Substitutions in a minibinder against a Thomasclavelia winged helix-turn-helix protein

The target is a winged helix-turn-helix domain-containing protein from Thomasclavelia, possibly a single domain of it.

Target sequence: MTCNEIKINLSKIEFKLLKILLENPTRVFTKDILFEMVWDHEDSGDDNTLNVHISKIRSKLKQANPNQEYIETVWGIGYKIKG

Starting binder sequence: SNLSSASDAQIAKGLVILIDLIRSIVRIYAKEYGKNKKKVKKKARKIIEEVLKKNMSDGDEDLYKELVEFGTDAVEKRLELAANQ

Backbone model:
Amino acid sequence: MTCNEIKINLSKIEFKLLKILLENPTRVFTKDILFEMVWDHEDSGDDNTLNVHISKIRSKLKQANPNQEYIETVWGIGYKIKG
Amino acid sequence: SNLSSASDAQIAKGLVILIDLIRSIVRIYAKEYGKNKKKVKKKARKIIEEVLKKNMSDGDEDLYKELVEFGTDAVEKRLELAANQ
Repeated sequence: MTCNEIKINLSKIEFKLLKILLENPTRVFTKDILFEMVWDHEDSGDDNTLNVHISKIRSKLKQANPNQEYIETVWGIGYKIKG
Repeated sequence: SNLSSASDAQIAKGLVILIDLIRSIVRIYAKEYGKNKKKVKKKARKIIEEVLKKNMSDGDEDLYKELVEFGTDAVEKRLELAANQ
């Protein structure tokens, strides 16, 4: 087996997270707020650790464009979209 | 509502294109949006559709539709925010 099994894949949760960040470009979202907005508990079947999901999104976006950071960590507060 | 089983590379490519495109549309059209919201919304959606169609493989219509709606929603929210500054 090769790197094909490490293919870029967005879960429904990761897509929702990215949409929230993109729609609110000046807003810093805390982890608790993002969790509340994304997990309407009917869609959750995954680990509810938000940091893991953000890391997965970052990895996928970096694979697609390694020259740009799209998600900013605002240390001590949460996450926002860059730009 | 749910993403199709499109290839991972197509999804990531589409998202990067879309994020960069949303930024560009807002930068270019925010001022006109304040005057002509309906017209700018239509133009923004058309640009998103044309760019995604040009830059993505044929064959995953469900992914294309999801990305168009995702991008259209995001750019309209951003245009509204920019026009109020």

All structures and effects here are computed rather than measured, with each outcome drawn from a comparison of predicted interfaces.

The first candidate changes binder Ala12, which lies in helix 1 against target Ile8, and Leu67, which lies in helix 3 against target Phe15. With Ala12Arg and Leu67Phe, it performs about the same in silico as the starting design, which remains the parent (the best design so far). The binder shifts, Arg12 reaches target Lys60 and hydrogen-bonds to target Gln63, and Phe67 keeps the old contact. The larger side chains seem to trade one fit for another.

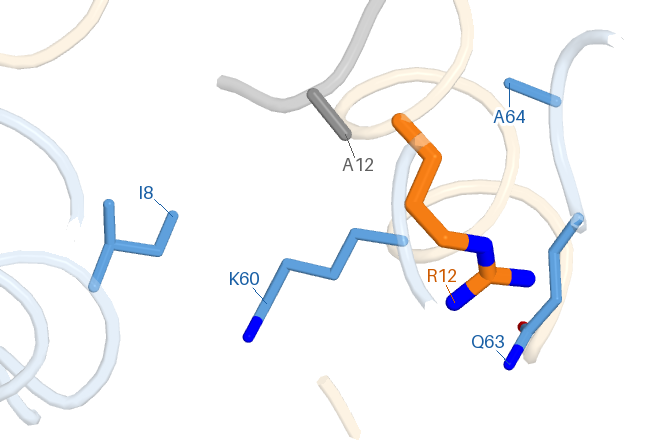
Ala12Arg near target Ile8, Lys60, Gln63 and Ala64, with the old side chain in gray, the new one in orange and target residues in blue. These views use one predicted model apiece and draw its polar contacts as dashes; the text goes by what most predictions agree on, which may be fewer bonds.

Asp8Glu lengthens a helix 1 residue touching target Asn9, while Phe70Val replaces a helix 3 ring resting on target Phe15, Leu18, Lys19 and Leu22. The pair is predicted to destabilize the complex, and no reliable binding arrangement emerges. Valine's short reach and modest helix propensity are plausible causes, though the two substitutions cannot be separated.

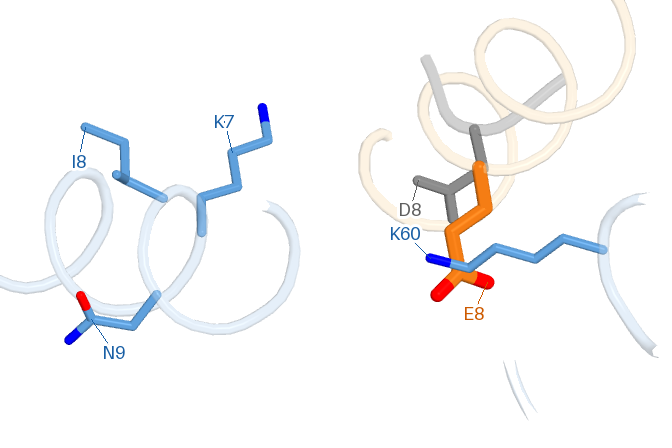
Asp8Glu beside target Lys7, Ile8, Asn9 and Lys60.

Ala74Val and Lys77Ala sit a turn apart in helix 3, where Ala74 grazes target Leu22 and Glu23, and Lys77 lies against that same glutamate. This candidate strongly outperforms in silico and becomes the parent. Val74 packs against target Lys19, Leu22 and Glu23, and Ala77 still touches Glu23. Binder Glu66 and Leu81 gain contacts with target Phe15 and Asn24, respectively, while binder Asp20 loses its hydrogen bond to target Tyr70. Filling a gap while trimming a long neighbor may seat the helix more closely.

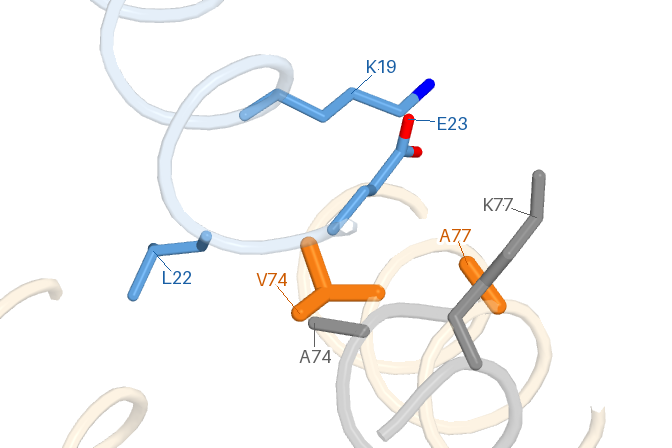
Ala74Val and Lys77Ala with target Lys19, Leu22 and Glu23.

The next candidate combines Ile11Val, Glu66Met and Ala82Leu. Binder Ile11 and Glu66, from helices 1 and 3, both touch target Phe15, while Ala82 has no lasting contact. Together the substitutions are predicted to stabilize the complex, and all three pass into the new parent. Val11 and Met66 keep the ring contact, Leu82 stays clear, and binder Arg23 adds a hydrogen bond to the backbone of target Gly83. Methionine probably suits an aromatic neighbor better than a carboxylate does, but its share of the gain is unknown.

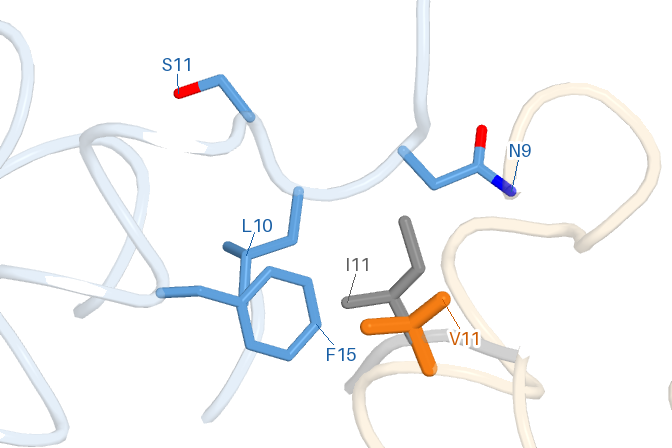
Ile11Val near target Asn9, Leu10, Ser11 and Phe15.

Asp8Ser and Leu21Ser alter helix 1, where Asp8 touches target Asn9 and Leu21 has no persistent partner. Predicted stability is essentially unchanged, so the parent stays. Ser8 only brushes the asparagine and Ser21 makes no stable contact, suggesting that neither original side chain is essential to the interface.

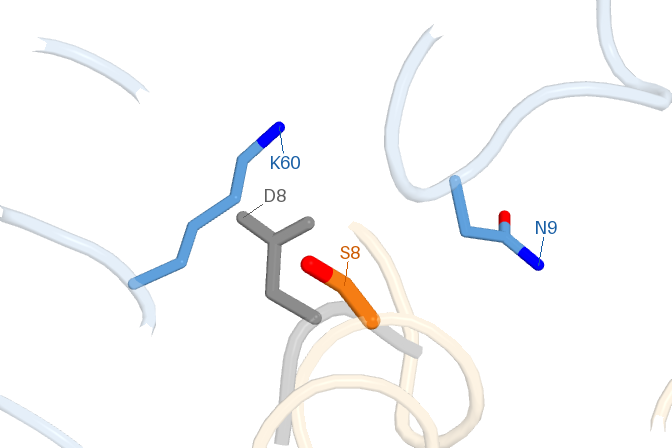
Asp8Ser beside target Asn9 and Lys60.

Leu15Ala shortens a helix 1 residue packed against target Phe15 and Leu18, and Asp73Pro replaces the helix 3 salt-bridge partner of target Lys19. The candidate underperforms in silico. Ala15 merely grazes target Leu61, and Pro73 forms no salt bridge. Binder Val16, Ile19 and Arg23 pick up contacts, apparently too little to offset lost hydrophobic packing, a lost charge pair and a proline that may distort the helix.

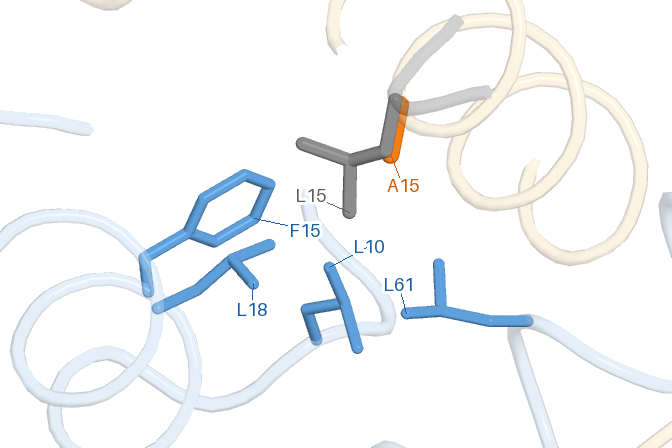
Leu15Ala among target Leu10, Phe15, Leu18 and Leu61.

Binder Ile19, in helix 1, nestles among target Leu22, Leu61 and Tyr70, while Met66 covers target Phe15. Combining Ile19Met with Met66Ala is predicted to destabilize the complex greatly. Met19 keeps the same neighbors, but Ala66 and binder Val11 lose the ring, and binder Arg23 loses its bond to the backbone of target Lys82. Uncovering target Phe15 may be costly, and flexible methionine may fit less snugly than isoleucine.

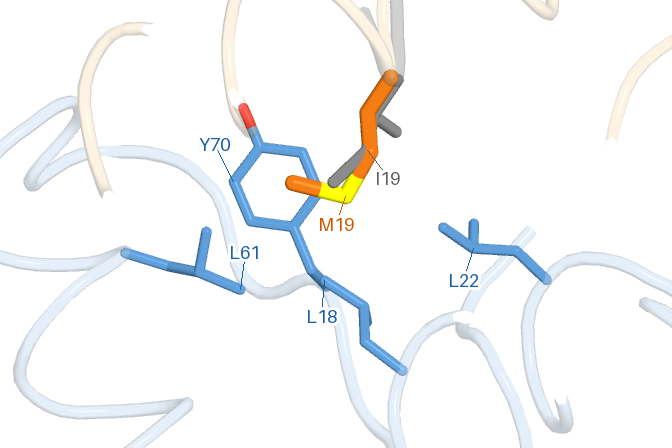
Ile19Met among target Leu18, Leu22, Leu61 and Tyr70.

Arg23Asn replaces a helix 1 arginine that hydrogen-bonds to the backbone of target Lys82 and Gly83, and Leu81Gln replaces a helix 3 contact with target Asn24. Against the parent, this pair underperforms in silico. Gln81 hydrogen-bonds to target Asn24 and the backbone of target Glu23, but Asn23 appears too short to reach a partner. Binder Arg78 also loses its backbone bonds to target Leu22 and Gly83, so the new polar contacts likely fail to replace those of both arginines.

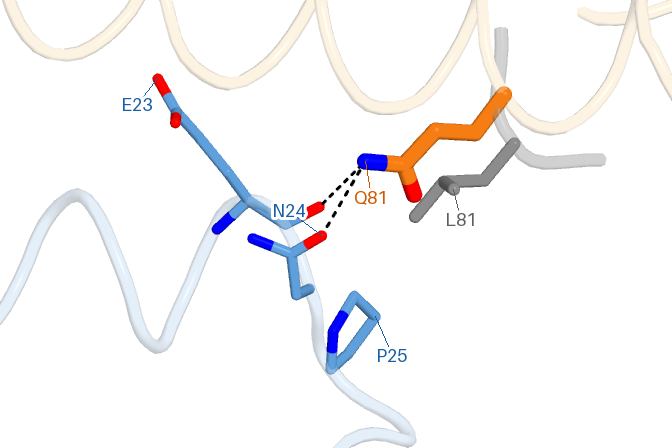
Leu81Gln beside target Glu23, Asn24 and Pro25.

Another candidate carries Leu15Asn, Asp20His and Arg78Met. In the parent, Leu15 contacts target Phe15 and Leu18, and Asp20 skims target Gln68 and Tyr70. Arg78, in helix 3, lies on target Pro25 and hydrogen-bonds to the backbone of target Leu22 and Gly83. The complex is predicted to be severely destabilized, with no dependable placement of the binder. Asparagine brings a polar group to a hydrophobic patch, and methionine cannot donate arginine's hydrogen bonds, so either could contribute.

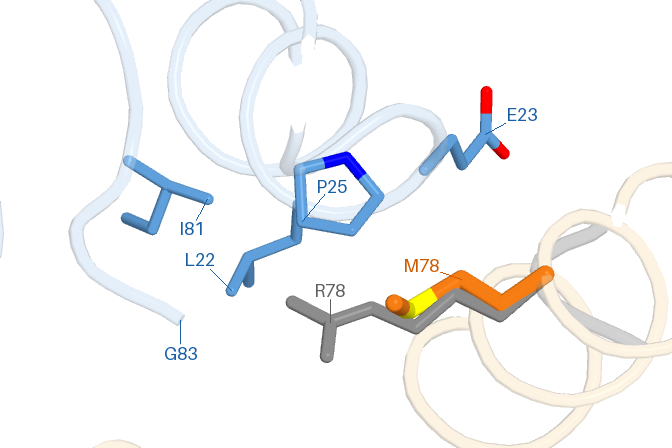
Arg78Met, laid onto the parent's pose, with target Leu22, Glu23, Pro25, Ile81 and Gly83.

Val16Ala trims a helix 1 contact with target Ala64, Asn65 and Tyr70, while Phe70Met replaces the ring lying across target Phe15, Leu18, Lys19 and Leu22. In silico the candidate is level with the parent, which is retained. Ala16 makes only glancing contacts, Met70 holds target Leu18 and Lys19, and binder Val11 leaves target Phe15. The contacts alone do not explain this tolerance, though methionine may preserve enough hydrophobic bulk.

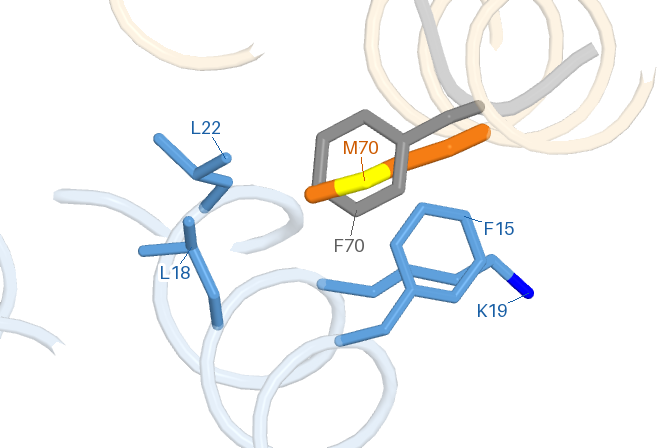
Phe70Met against target Phe15, Leu18, Lys19 and Leu22.

Ile19Val and Phe70Ala shrink two binder residues that share target Leu22, with Ile19 also touching target Leu61 and Tyr70, and Phe70 touching target Phe15, Leu18 and Lys19. The result underperforms in silico. Val19 no longer reaches target Leu61, Ala70 loses target Leu18 and Leu22, and binder Val11 comes off target Phe15. The center of the interface is probably underfilled.

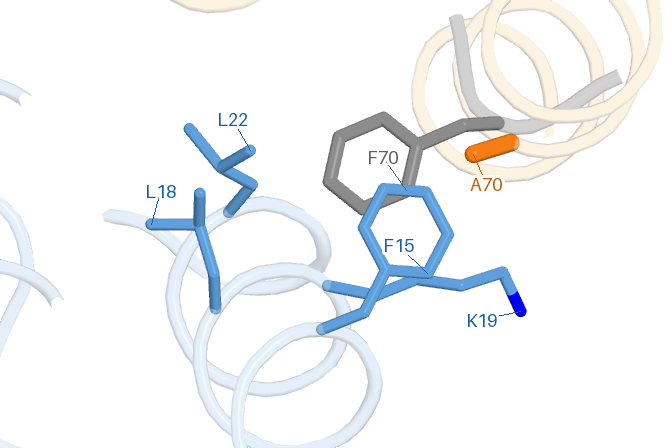
Phe70Ala against target Phe15, Leu18, Lys19 and Leu22.

Leu15Phe enlarges the binder residue on target Phe15 and Leu18, and Asp73Arg reverses the charge paired with target Lys19. A large destabilization of the complex is predicted. The new phenylalanine keeps leucine's partners, but Arg73 loses the salt bridge, and binder Val11 and Leu81 lose their contacts. Repulsion from the lysine and crowding by the ring are both reasonable explanations.

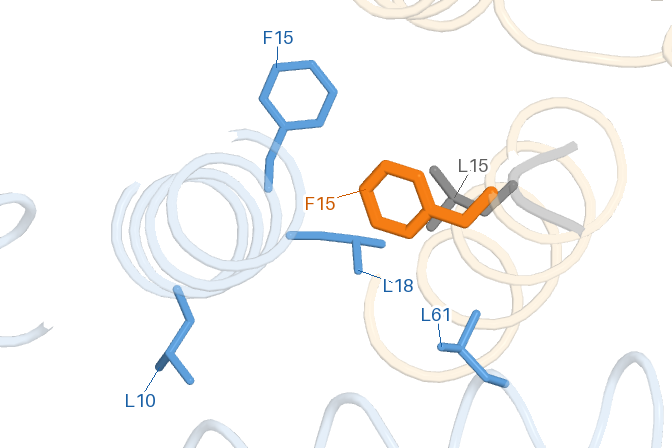
Leu15Phe among target Leu10, Phe15, Leu18 and Leu61.

Ile19Leu reshapes the side chain among target Leu22, Leu61 and Tyr70. It comes with Arg23Phe and Arg78Ala, at the two binder arginines that hydrogen-bond to the backbone of target Gly83 and nearby residues. This candidate underperforms badly in silico and yields no trustworthy pose. Neither phenylalanine nor alanine can make those bonds, which offers a likely reason and leaves the effect of Leu19 unresolved.

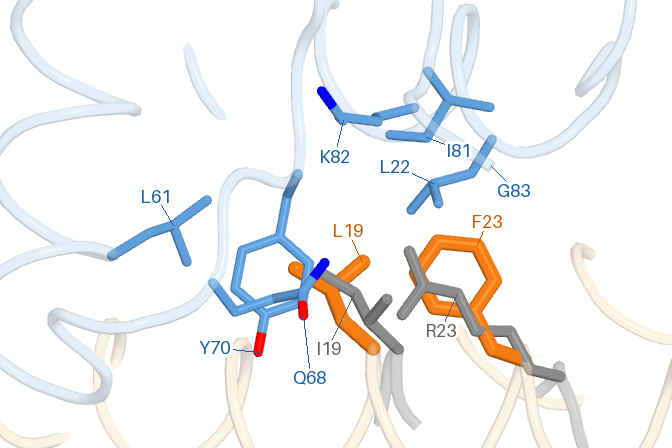
Arg23Phe and Ile19Leu with target Leu22, Leu61, Gln68, Tyr70, Ile81, Lys82 and Gly83.

Leu3Ser, in the binder's opening loop, joins Lys37Arg and Ile47Glu in helix 2, all at positions without lasting target contact in the parent. The prediction shows no appreciable change, and the parent is kept. The replacements also stay off the target, which presumably explains their neutrality.

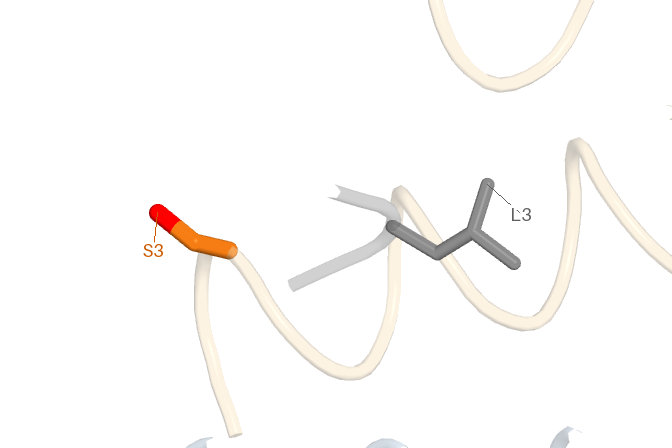
Leu3Ser, with the parent laid onto the new pose and no target residue close enough to draw.

Met66Glu, Phe70Met and Ala77Lys all fall in helix 3, where Met66 touches target Phe15, Phe70 spans target Phe15, Leu18, Lys19 and Leu22, and Ala77 meets target Glu23. They are predicted to destabilize the complex. Glu66 and Lys77 keep their partners, Met70 loses target Leu22, and binder Val11 loses target Phe15. Since Phe70Met was tolerated alongside Val16Ala, suspicion falls more on the two restored charged residues, although neither is tested alone.

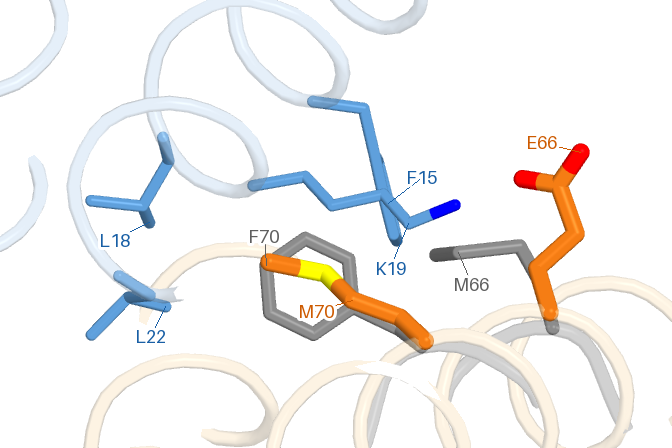
Phe70Met and Met66Glu with target Phe15, Leu18, Lys19 and Leu22.

Ser7His changes a binder loop residue that brushes target Asn9. It is combined with Leu15Lys, at the contact with target Phe15 and Leu18, and Arg78Ser, at the backbone bonds to target Leu22 and Gly83. In silico the candidate underperforms by a wide margin, and its placement is uncertain. Lysine would bring a charge into hydrophobic surroundings, while serine is probably too short to stand in for arginine.

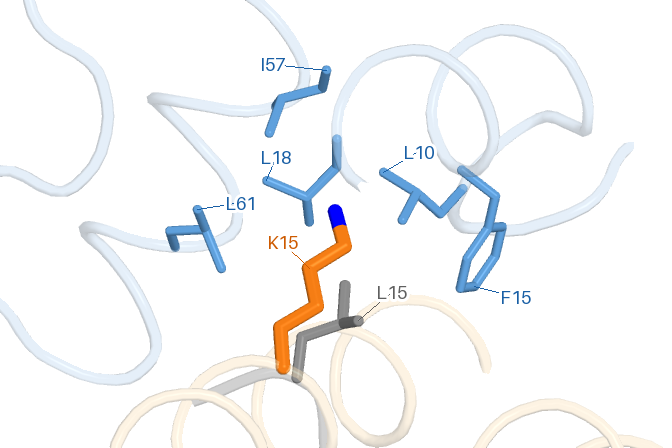
Leu15Lys, laid onto the parent's pose, among target Leu10, Phe15, Leu18, Ile57 and Leu61.

Asn2His, Asp8Gln and Leu81Thr affect a binder loop residue with no regular partner and the contacts with target Asn9 and Asn24, respectively. The combination is predicted to destabilize the complex. His2 stays free, Gln8 hydrogen-bonds to target Ser11 and Lys60, and Thr81 loses contact. The missing leucine packing may outweigh the new bonds, which on an exposed edge must compete with water.

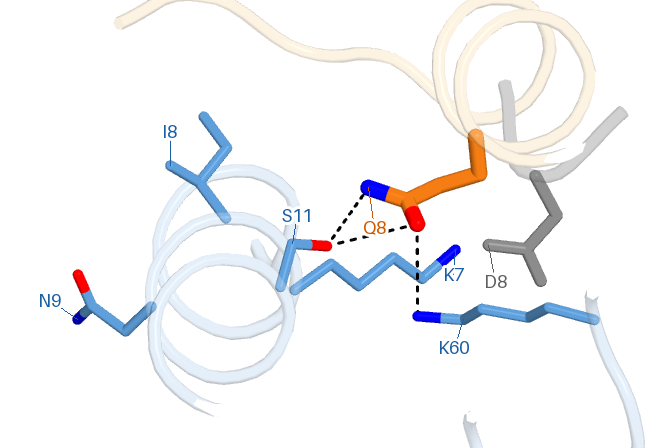
Asp8Gln near target Lys7, Ile8, Asn9, Ser11 and Lys60.

Lys13Leu alters a helix 1 residue that skims target Ala64, and Val74Trp enlarges the side chain against target Leu22 and Glu23. The candidate falls far short of the parent, underperforming in silico with no credible docked arrangement. A space that accepts alanine and valine may simply be too small for tryptophan, though Leu13 could also contribute.

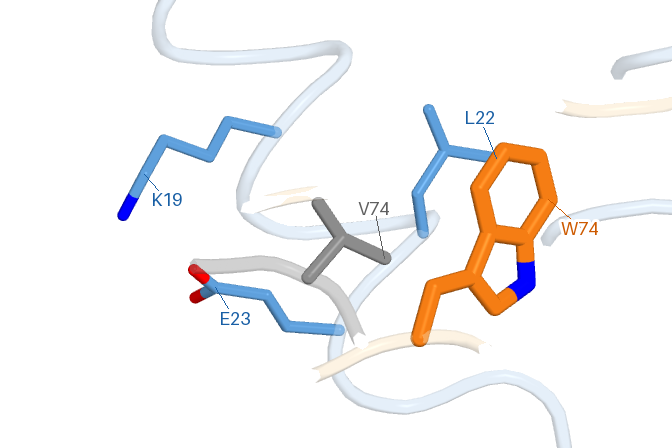
Val74Trp beside target Lys19, Leu22 and Glu23.

The best design overall is the fourth candidate, carrying Ile11Val, Glu66Met, Ala74Val, Lys77Ala and Ala82Leu. It greatly outperforms the starting design in silico, and its interface is predicted with confidence.

Final binder sequence: SNLSSASDAQVAKGLVILIDLIRSIVRIYAKEYGKNKKKVKKKARKIIEEVLKKNMSDGDEDLYKMLVEFGTDVVEARLELLANQ

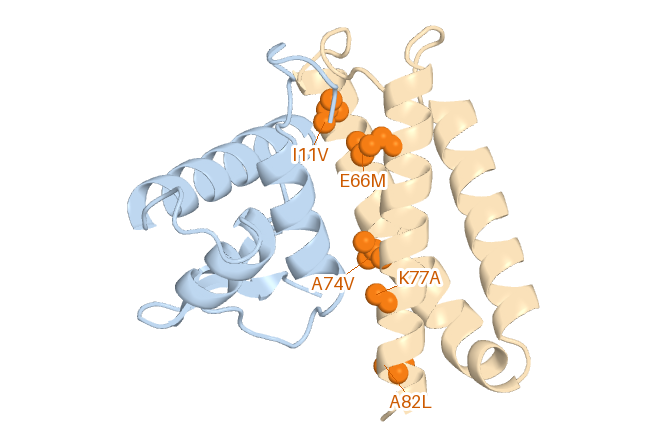
The final complex, with the target in pale blue, the binder in pale orange and side chains that differ from the start as orange spheres.

The predictions favor well-fitted hydrophobic side chains from helices 1 and 3 over target Phe15, Leu18, Leu22, Leu61 and Tyr70. On the binder, that means leucine at 15, isoleucine at 19, methionine at 66 and phenylalanine at 70, where methionine can be tolerated. Compact Val74 and Ala77 suit the surface around target Glu23, with Leu81 against target Asn24. The favored polar anchors are binder Asp73, paired with target Lys19, and binder Arg23 and Arg78, which reach the backbone of target Lys82, Gly83 and Leu22.

Because substitutions came in groups, these preferences are inferences. The predictions argue against polar, tiny or bulkier residues at binder position 15, thinning the packing at 19, 66 and 70, proline or positive charge at 73, a large ring at 74, and removing either arginine anchor. Binder positions 3, 21, 37 and 47, which lack steady target contacts in the final design, appear freer to vary.